The starting design is a minibinder of 86 residues that lays a sheet of strands against its target, a thioesterase domain-containing protein.

Target sequence: MRHFYSCPLRWSDMDAFGHVNNAVFVRYLEEARIDFMRRLAPGDGSPAFSGGSVVARHEIDYVRQLVHRHAPVTVELWVTKISAASMTVAYEVKDEDTLYLRASTVVVPFDFAEERPRRLTAEEKAILKKYLDGQEEPDGRERSGDQESFEEGTVAV

Starting binder: GELRLEDYEVVATLASGRTLRFRPSDLPSPDMAAVVVPPAEAAPYRDVDVDVDAGELIVIVHRDRLWIVDGDGRQASYPAELRRLQ

Here is the predicted structure of the unmutated complex.
Amino acid sequence: MRHFYSCPLRWSDMDAFGHVNNAVFVRYLEEARIDFMRRLAPGDGSPAFSGGSVVARHEIDYVRQLVHRHAPVTVELWVTKISAASMTVAYEVKDEDTLYLRASTVVVPFDFAEERPRRLTAEEKAILKKYLDGQEEPDGRERSGDQESFEEGTVAV
Amino acid sequence: GELRLEDYEVVATLASGRTLRFRPSDLPSPDMAAVVVPPAEAAPYRDVDVDVDAGELIVIVHRDRLWIVDGDGRQASYPAELRRLQ
């Protein structure tokens, strides 16, 4: 599966050349990633990654310049690698007509209260596997029933 | 006085007493940094208490500690500090 985030643009996101600043794209990726991580929340109502995470690497291809508009862009996000203590996520920033950016991010779970890295849990890995390589689920002919459960299950305090 | 990050390095002390050195310009922020170390660049980490052959290492600098995490999720930590280059 892929995760879809509707990303609003702000007028202040433009640089002196009239396009979304390259650094602002990194913020769009961060917002999409935080939104995706809500799916990793434990079933007991605790927030996902409540201890936090750190980014170890970004790789970014700037494909087309993005100019401010009222309509949001979509950030599609999926998983390309799952390790014992890290994950790699991939992104496309696009609309119906245009791909603006491709990226990947290496993310490490990091407990800021304990000030240490931590391992991904078996539950986190199981969820991440659903998004591996952006593919449909193995029984993809029956995908119509799953869409609302992910959206309703991601709201946390 | 004017503080310039190019005049400093991060120094971490391994259990063997050997030091690892990083430039702040190679770090994403002054008080938290993480980098991926591919296997071809793992030689400086041979004295650490993780499996350097278990895929890529992740090296994290947070405050006064350096953490090293291997591909199997083993981790070790060492004291780290910012030192002025002379």

The binder's Met32, Ala34, Val36, Ile58 and Ile60 cover a largely hydrophobic target surface that includes Val54, Ala56, Val106, Val108 and Phe110. Alongside, the binder's His62, Trp67, Val69 and Gln75 meet the target's stretch from Phe110 to Pro117. Salt bridges join binder Glu56 to target Lys81, and binder Arg63 to target Glu115.

Every structure here, and every effect of a sequence change, is computed rather than measured. Each variant carries substitutions in the binder and is compared with the working design, the best so far.

## Variant 1

We begin in the third strand with M32W, A34V and V36A, and predicted affinity falls. Met32 reaches the target's Val54, Phe110 and Phe112, whereas the rigid tryptophan keeps only Val54. Val34 adds contact with target Val54 and Val55, but Ala36 loses target Val106. The lost packing probably outweighs the gain.

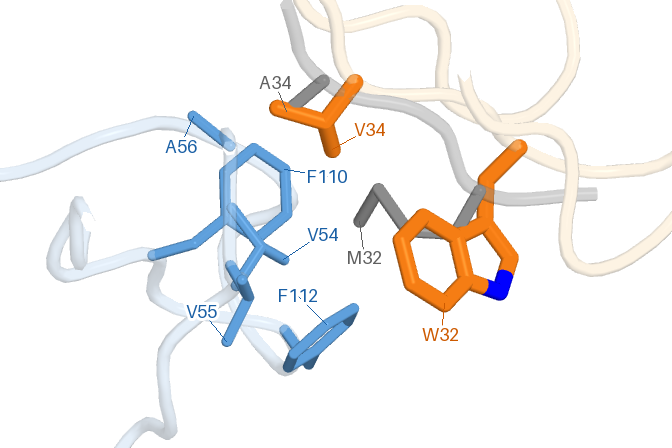
M32W and A34V beside target Val54, Ala56, Phe110 and Phe112, with old side chains gray, new ones orange and target residues blue. Each close-up shows one of several predicted models, with close polar atoms joined by dashes; the description keeps to bonds found in a majority of the models.

## Variant 2

Next, I58E and R74K underperform in silico, and the binder cannot be placed reliably. Ile58, in the fourth strand, normally rests on target Val108, while Arg74, in the sixth, only grazes target Arg119. A charge on hydrophobic surface is the likelier problem.

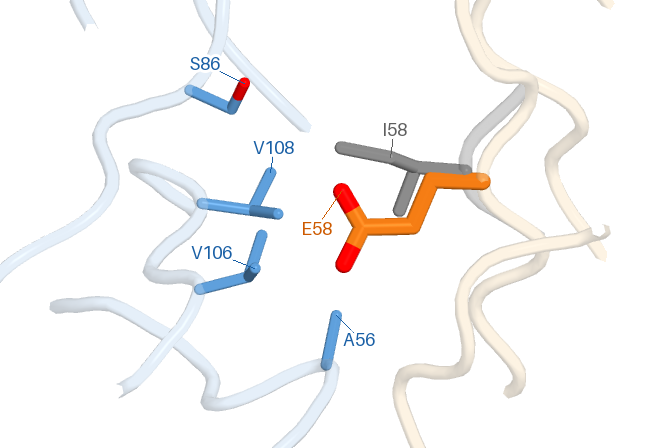
I58E near target Val106 and Val108, with the variant laid onto the earlier design's pose.

## Variant 3

With V35I and I58F, predicted binding is essentially unchanged. Phe58 extends from the target's Val108 to its Ser86 and Val106, while position 35, in the third strand, still just brushes target Ala56. There seems to be room for a ring at 58, though the extra contact brings no evident benefit.

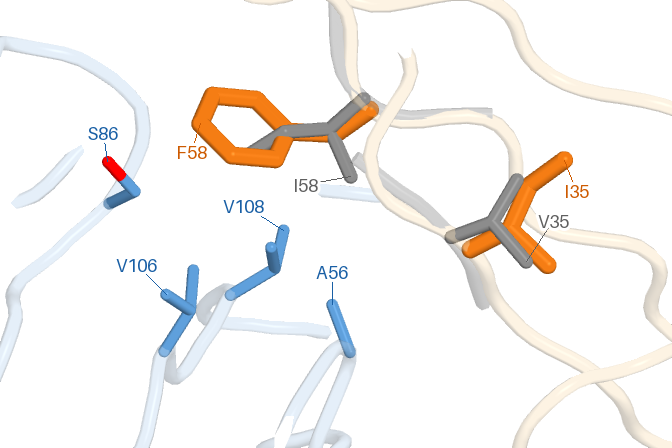
I58F and V35I with target Ala56, Ser86, Val106 and Val108.

## Variant 4

The pair E56Y and H62Q ranks worse, and its pose is uncertain. Tyrosine cannot make the salt bridge from loop residue Glu56 to target Lys81. Glutamine lacks the ring that His62, in the fourth strand, sets against target Phe110 and Glu115. Either loss could matter.

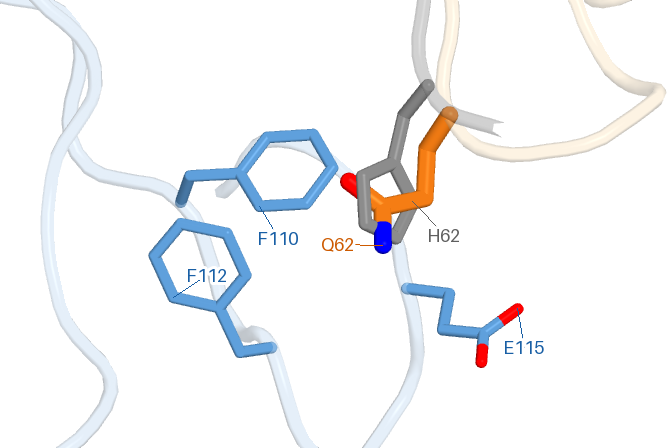
H62Q beside target Phe110, Phe112 and Glu115.

## Variant 5

Combining A33G with Q75M raises predicted affinity, and this becomes the working design. In the sixth strand, Met75 gives up glutamine's hydrogen bond to the backbone of target Pro117, but packs against both that proline and target Arg118. Broader nonpolar contact may explain the gain. Position 33 has no consistent contact either way, though an indirect effect remains possible.

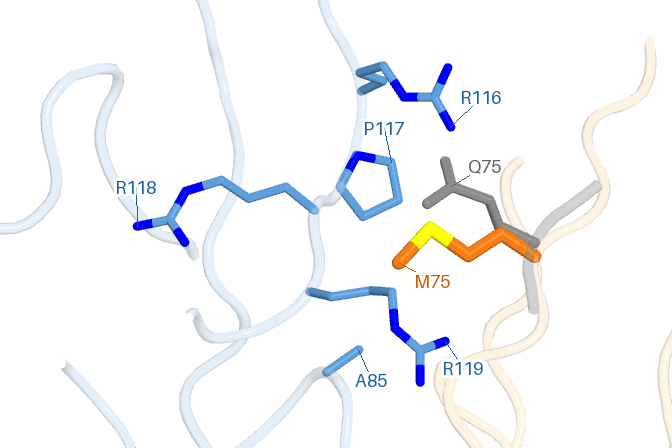
Q75M with target Pro117, Arg118 and Arg119.

## Variant 6

I60A with R74L is predicted to destabilize the complex severely. From the fourth strand, Ile60 touches the target's Val54, Val108, Phe110 and Pro117, and alanine holds on to none of them. Position 74 still only skims target Arg119, so a gap in the hydrophobic center is the natural suspect.

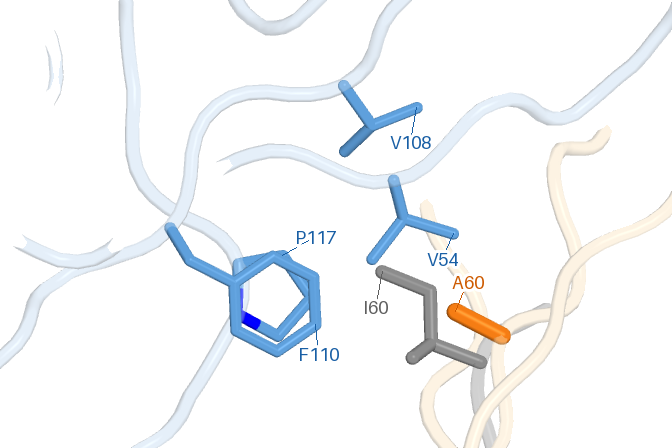
I60A among target Val54, Val108, Phe110 and Pro117.

## Variant 7

Back in the third strand, A34V and V35A outperform the working design in silico, and both are carried forward. The contacts do not explain why. Position 34 still sits on target Ala56, and position 35 loses its faint touch there. Binder Val36 even loses target Val106, and binder Ile60 loses target Val54 and Pro117.

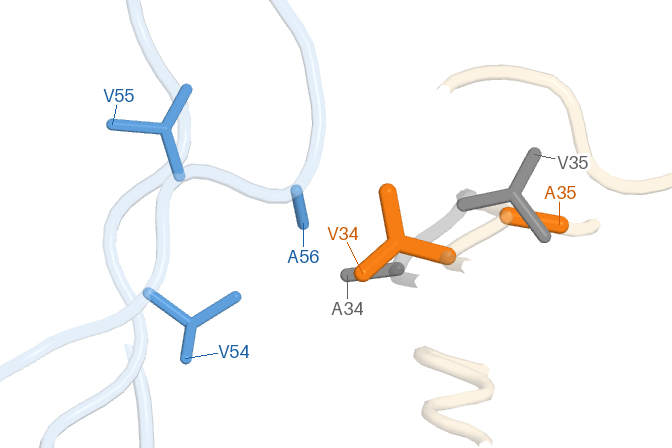
A34V and V35A beside target Val54, Val55 and Ala56.

## Variant 8

When I60M joins W67R, predicted binding is sharply reduced, and no dependable pose emerges. Ile60 had covered target Val108 and Phe110. Trp67, in the fifth strand, had hydrogen-bonded to the backbone of target Glu115 and lain against target Arg116 and Pro117. Arginine there would bring like charges together, although the flexible methionine may share the blame.

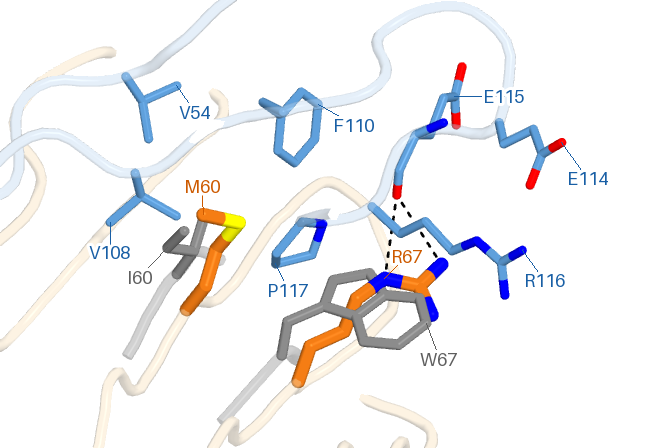
W67R and I60M with target Val108, Phe110, Glu115, Arg116 and Pro117.

## Variant 9

Now take D26I, V34A and H62F. Predicted affinity rises, giving a new working design. In a loop where Asp26 had no lasting contact, isoleucine lies on target Val55 and Ala56. Phe62 keeps histidine's partners and adds target Phe112, while the restored Ala34 stays on target Ala56. Binder Val36 and Ile60 also regain target Val106 and Val54, respectively. Wider hydrophobic coverage plausibly helps, but we cannot credit any one substitution.

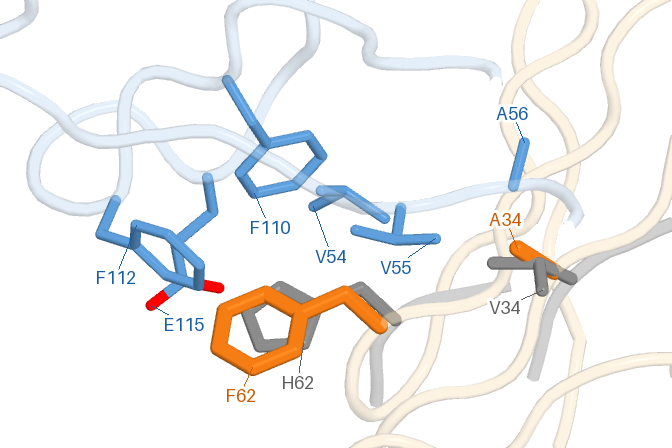
H62F and V34A with target Ala56, Phe110, Phe112 and Glu115.

## Variant 10

A35R together with I60T underperforms in silico. Arg35, like alanine, hardly meets target Ala56. Threonine is branched like isoleucine but smaller and polar, and it trades packing on target Val54, Val108 and Phe110 for glancing contact with Phe110 and Pro117. That probably accounts for the decline.

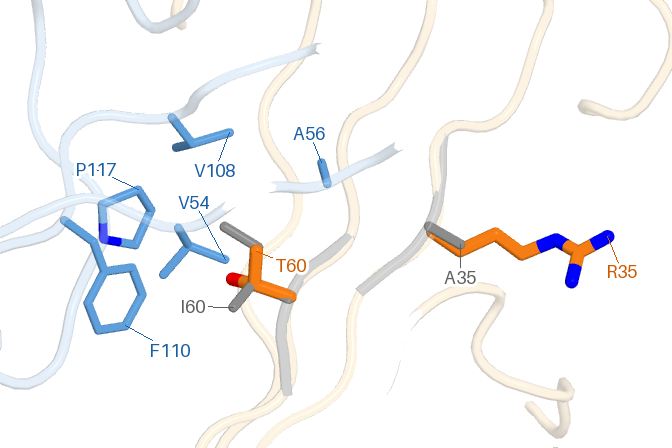
I60T and A35R with target Val54, Ala56, Val108 and Phe110.

## Variant 11

Predicted affinity falls steeply with F62M and W67K. Met62 retains all of phenylalanine's partners, but Lys67 keeps only target Pro117, losing Arg116 and the hydrogen bond to Glu115. Elsewhere, binder Glu56 switches from target Arg57, its partner in the working design, to Lys81, and binder Gly71 gains a backbone hydrogen bond to target Ala84. Losing the tryptophan looks like the main cost.

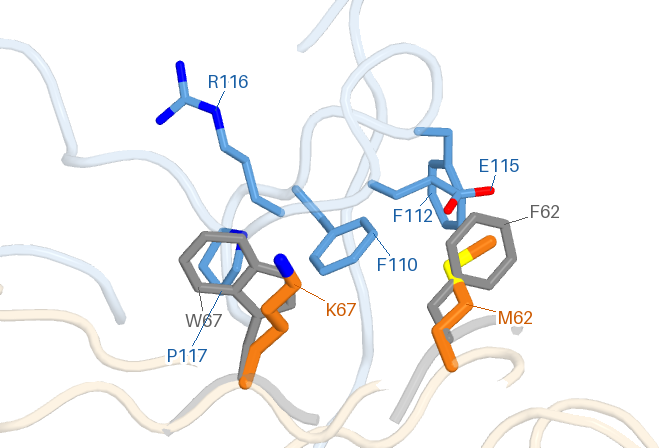
F62M and W67K with target Phe110, Phe112, Glu115, Arg116 and Pro117.

## Variant 12

The loop substitutions I26M and A54L rank about level with the working design, which stays. Met26 keeps target Val55 and Ala56 and stretches on to Arg57 and His58, while binder position 54 remains without a regular partner. Again, touching more residues need not improve the prediction.

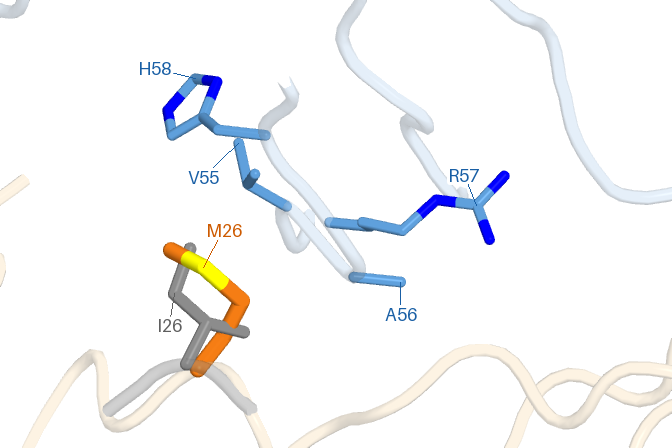
I26M along target Val55, Ala56, Arg57 and His58.

## Variant 13

For V36I and G73E, the ranking is far worse. Ile36 keeps valine's contacts with target Ala56, Arg57 and Val106. In the sixth strand, Glu73 preserves glycine's backbone hydrogen bond to target Arg119 and adds contact with target Ala84. Binder Asp72 loses its own bond to Arg119, which binder Met75 now touches. Crowding or backbone strain is possible, but these small shifts do not clearly explain so large a drop.

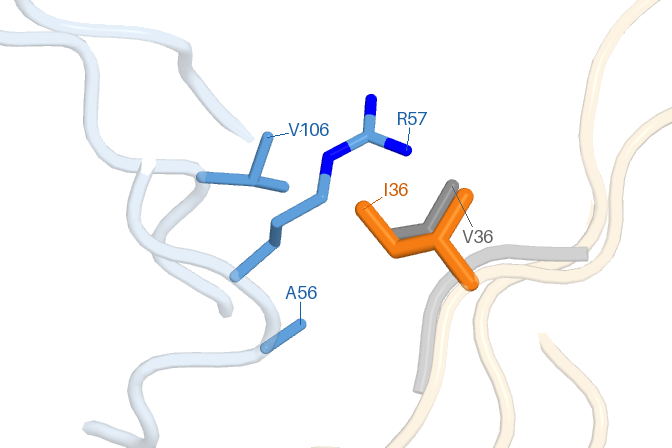
V36I beside target Ala56, Arg57 and Val106.

## Variant 14

Together, I26V, V36L and W67M reduce predicted binding. Val26 exchanges target Val55 for Arg57, Leu36 loses target Ala56, and binder Ile60 loses target Val54. Met67 keeps target Arg116 and Pro117 and adds Phe110, but lacks the hydrogen bond to Glu115. The fall is milder than in the variants with a positive charge at 67, perhaps because nonpolar packing survives.

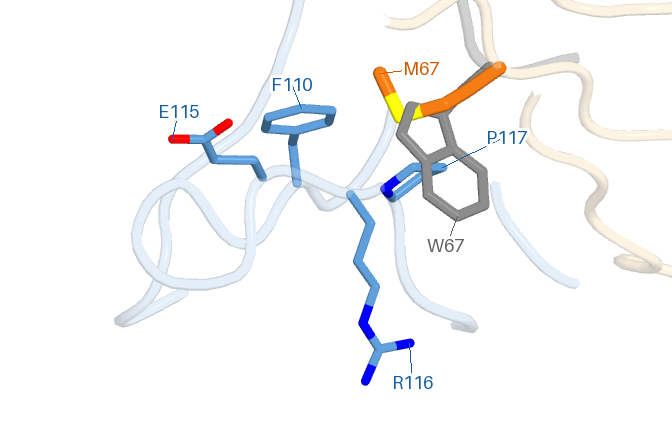
W67M with target Phe110, Glu115, Arg116 and Pro117.

## Variant 15

Shortening two fourth-strand residues, I58V and F62A, is predicted to destabilize the complex. Val58 still reaches target Val108, but Ala62 loses target Phe112 and scarcely reaches Phe110 and Glu115. Binder Pro28 picks up target Val54, apparently too little to make up for the missing ring.

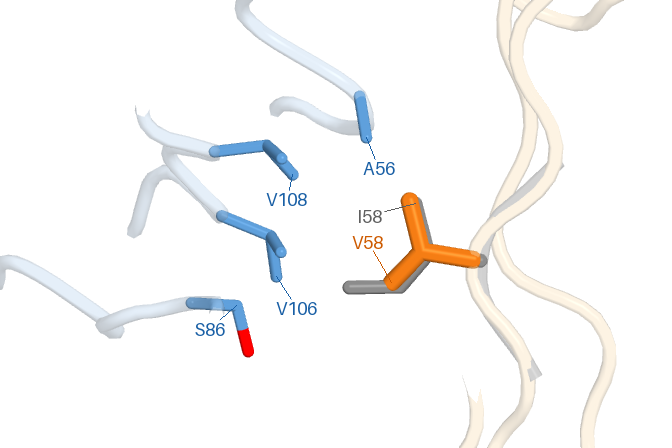
I58V near target Ser86, Val106 and Val108.

## Variant 16

M32R, A42E and I60V underperform badly in silico. Arg32 abandons the target's Val54, Phe110 and Phe112 for a salt bridge with its Glu30. Val60 exchanges target Phe110 for Ala56, and loop position 42 stays out of steady contact. The binder's Ile26, Ala34 and Val36 all lose target Ala56, although its Ala35 gains that residue and its Ile58 gains target Val106. The hydrophobic face seems to shift to a poorer fit.

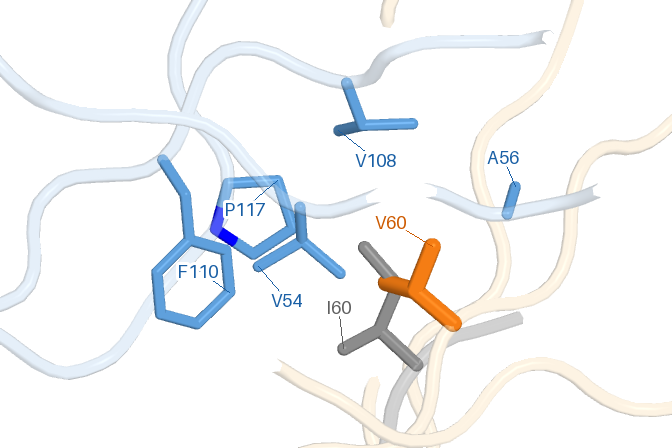
I60V among target Val54, Ala56, Val108 and Phe110.

## Variant 17

A35S and E56D leave predicted affinity about the same, and neither is kept. Ser35 remains at the fringe of target Ala56. The shorter Asp56 loses the salt bridge to target Arg57 and only brushes target Lys81, suggesting that this bridge contributes little.

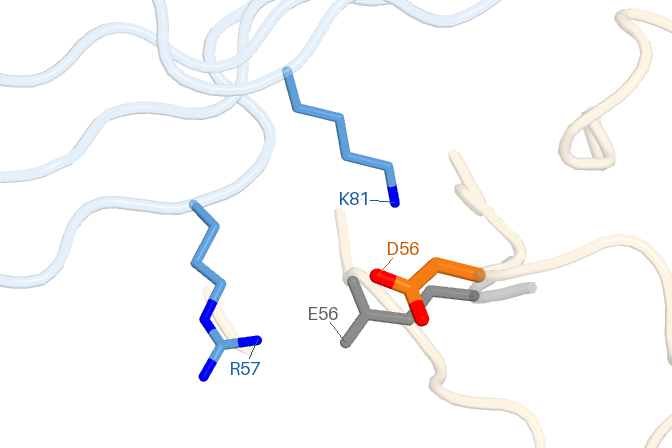
E56D near target Arg57 and Lys81.

## What this target wants

The best design overall is variant 9. It differs from the start by D26I, A33G, V35A, H62F and Q75M, ranks far better, and has a confidently predicted interface.

Final binder: GELRLEDYEVVATLASGRTLRFRPSILPSPDMGAAVVPPAEAAPYRDVDVDVDAGELIVIVFRDRLWIVDGDGRMASYPAELRRLQ

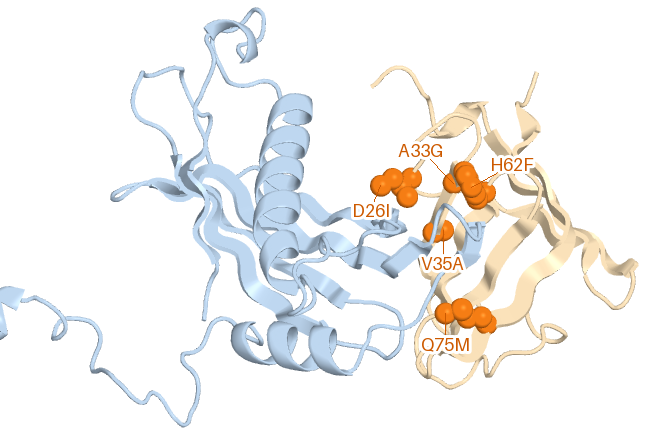
The final complex, with the target pale blue, the binder pale orange and side chains that differ from the start as orange spheres.

Because substitutions came in groups, each preference is an inference. The predictions favor a hydrophobic center, with binder Ile60 and Met32 over target Val54 and Phe110, and isoleucine or phenylalanine at 58 over target Val108. They favor phenylalanine at 62, against target Phe110 and Phe112, and tryptophan at 67, which both packs on target Pro117 and hydrogen-bonds to the backbone of target Glu115.

Around that center, they favor isoleucine or methionine at binder position 26, a small nonpolar residue at 34 and valine at 36, all facing target Ala56. Near target Pro117 to Arg119, the binder's Met75 and Gly73 appear worth keeping, while its positions 35 and 54 look tolerant.

The predictions argue against charges at binder positions 32, 58, 67 and 73, and against smaller side chains at 60 and 62. Above all, they favor keeping the target's hydrophobic surface closely covered, since a new salt bridge or an extra peripheral contact does not appear to repay lost central packing.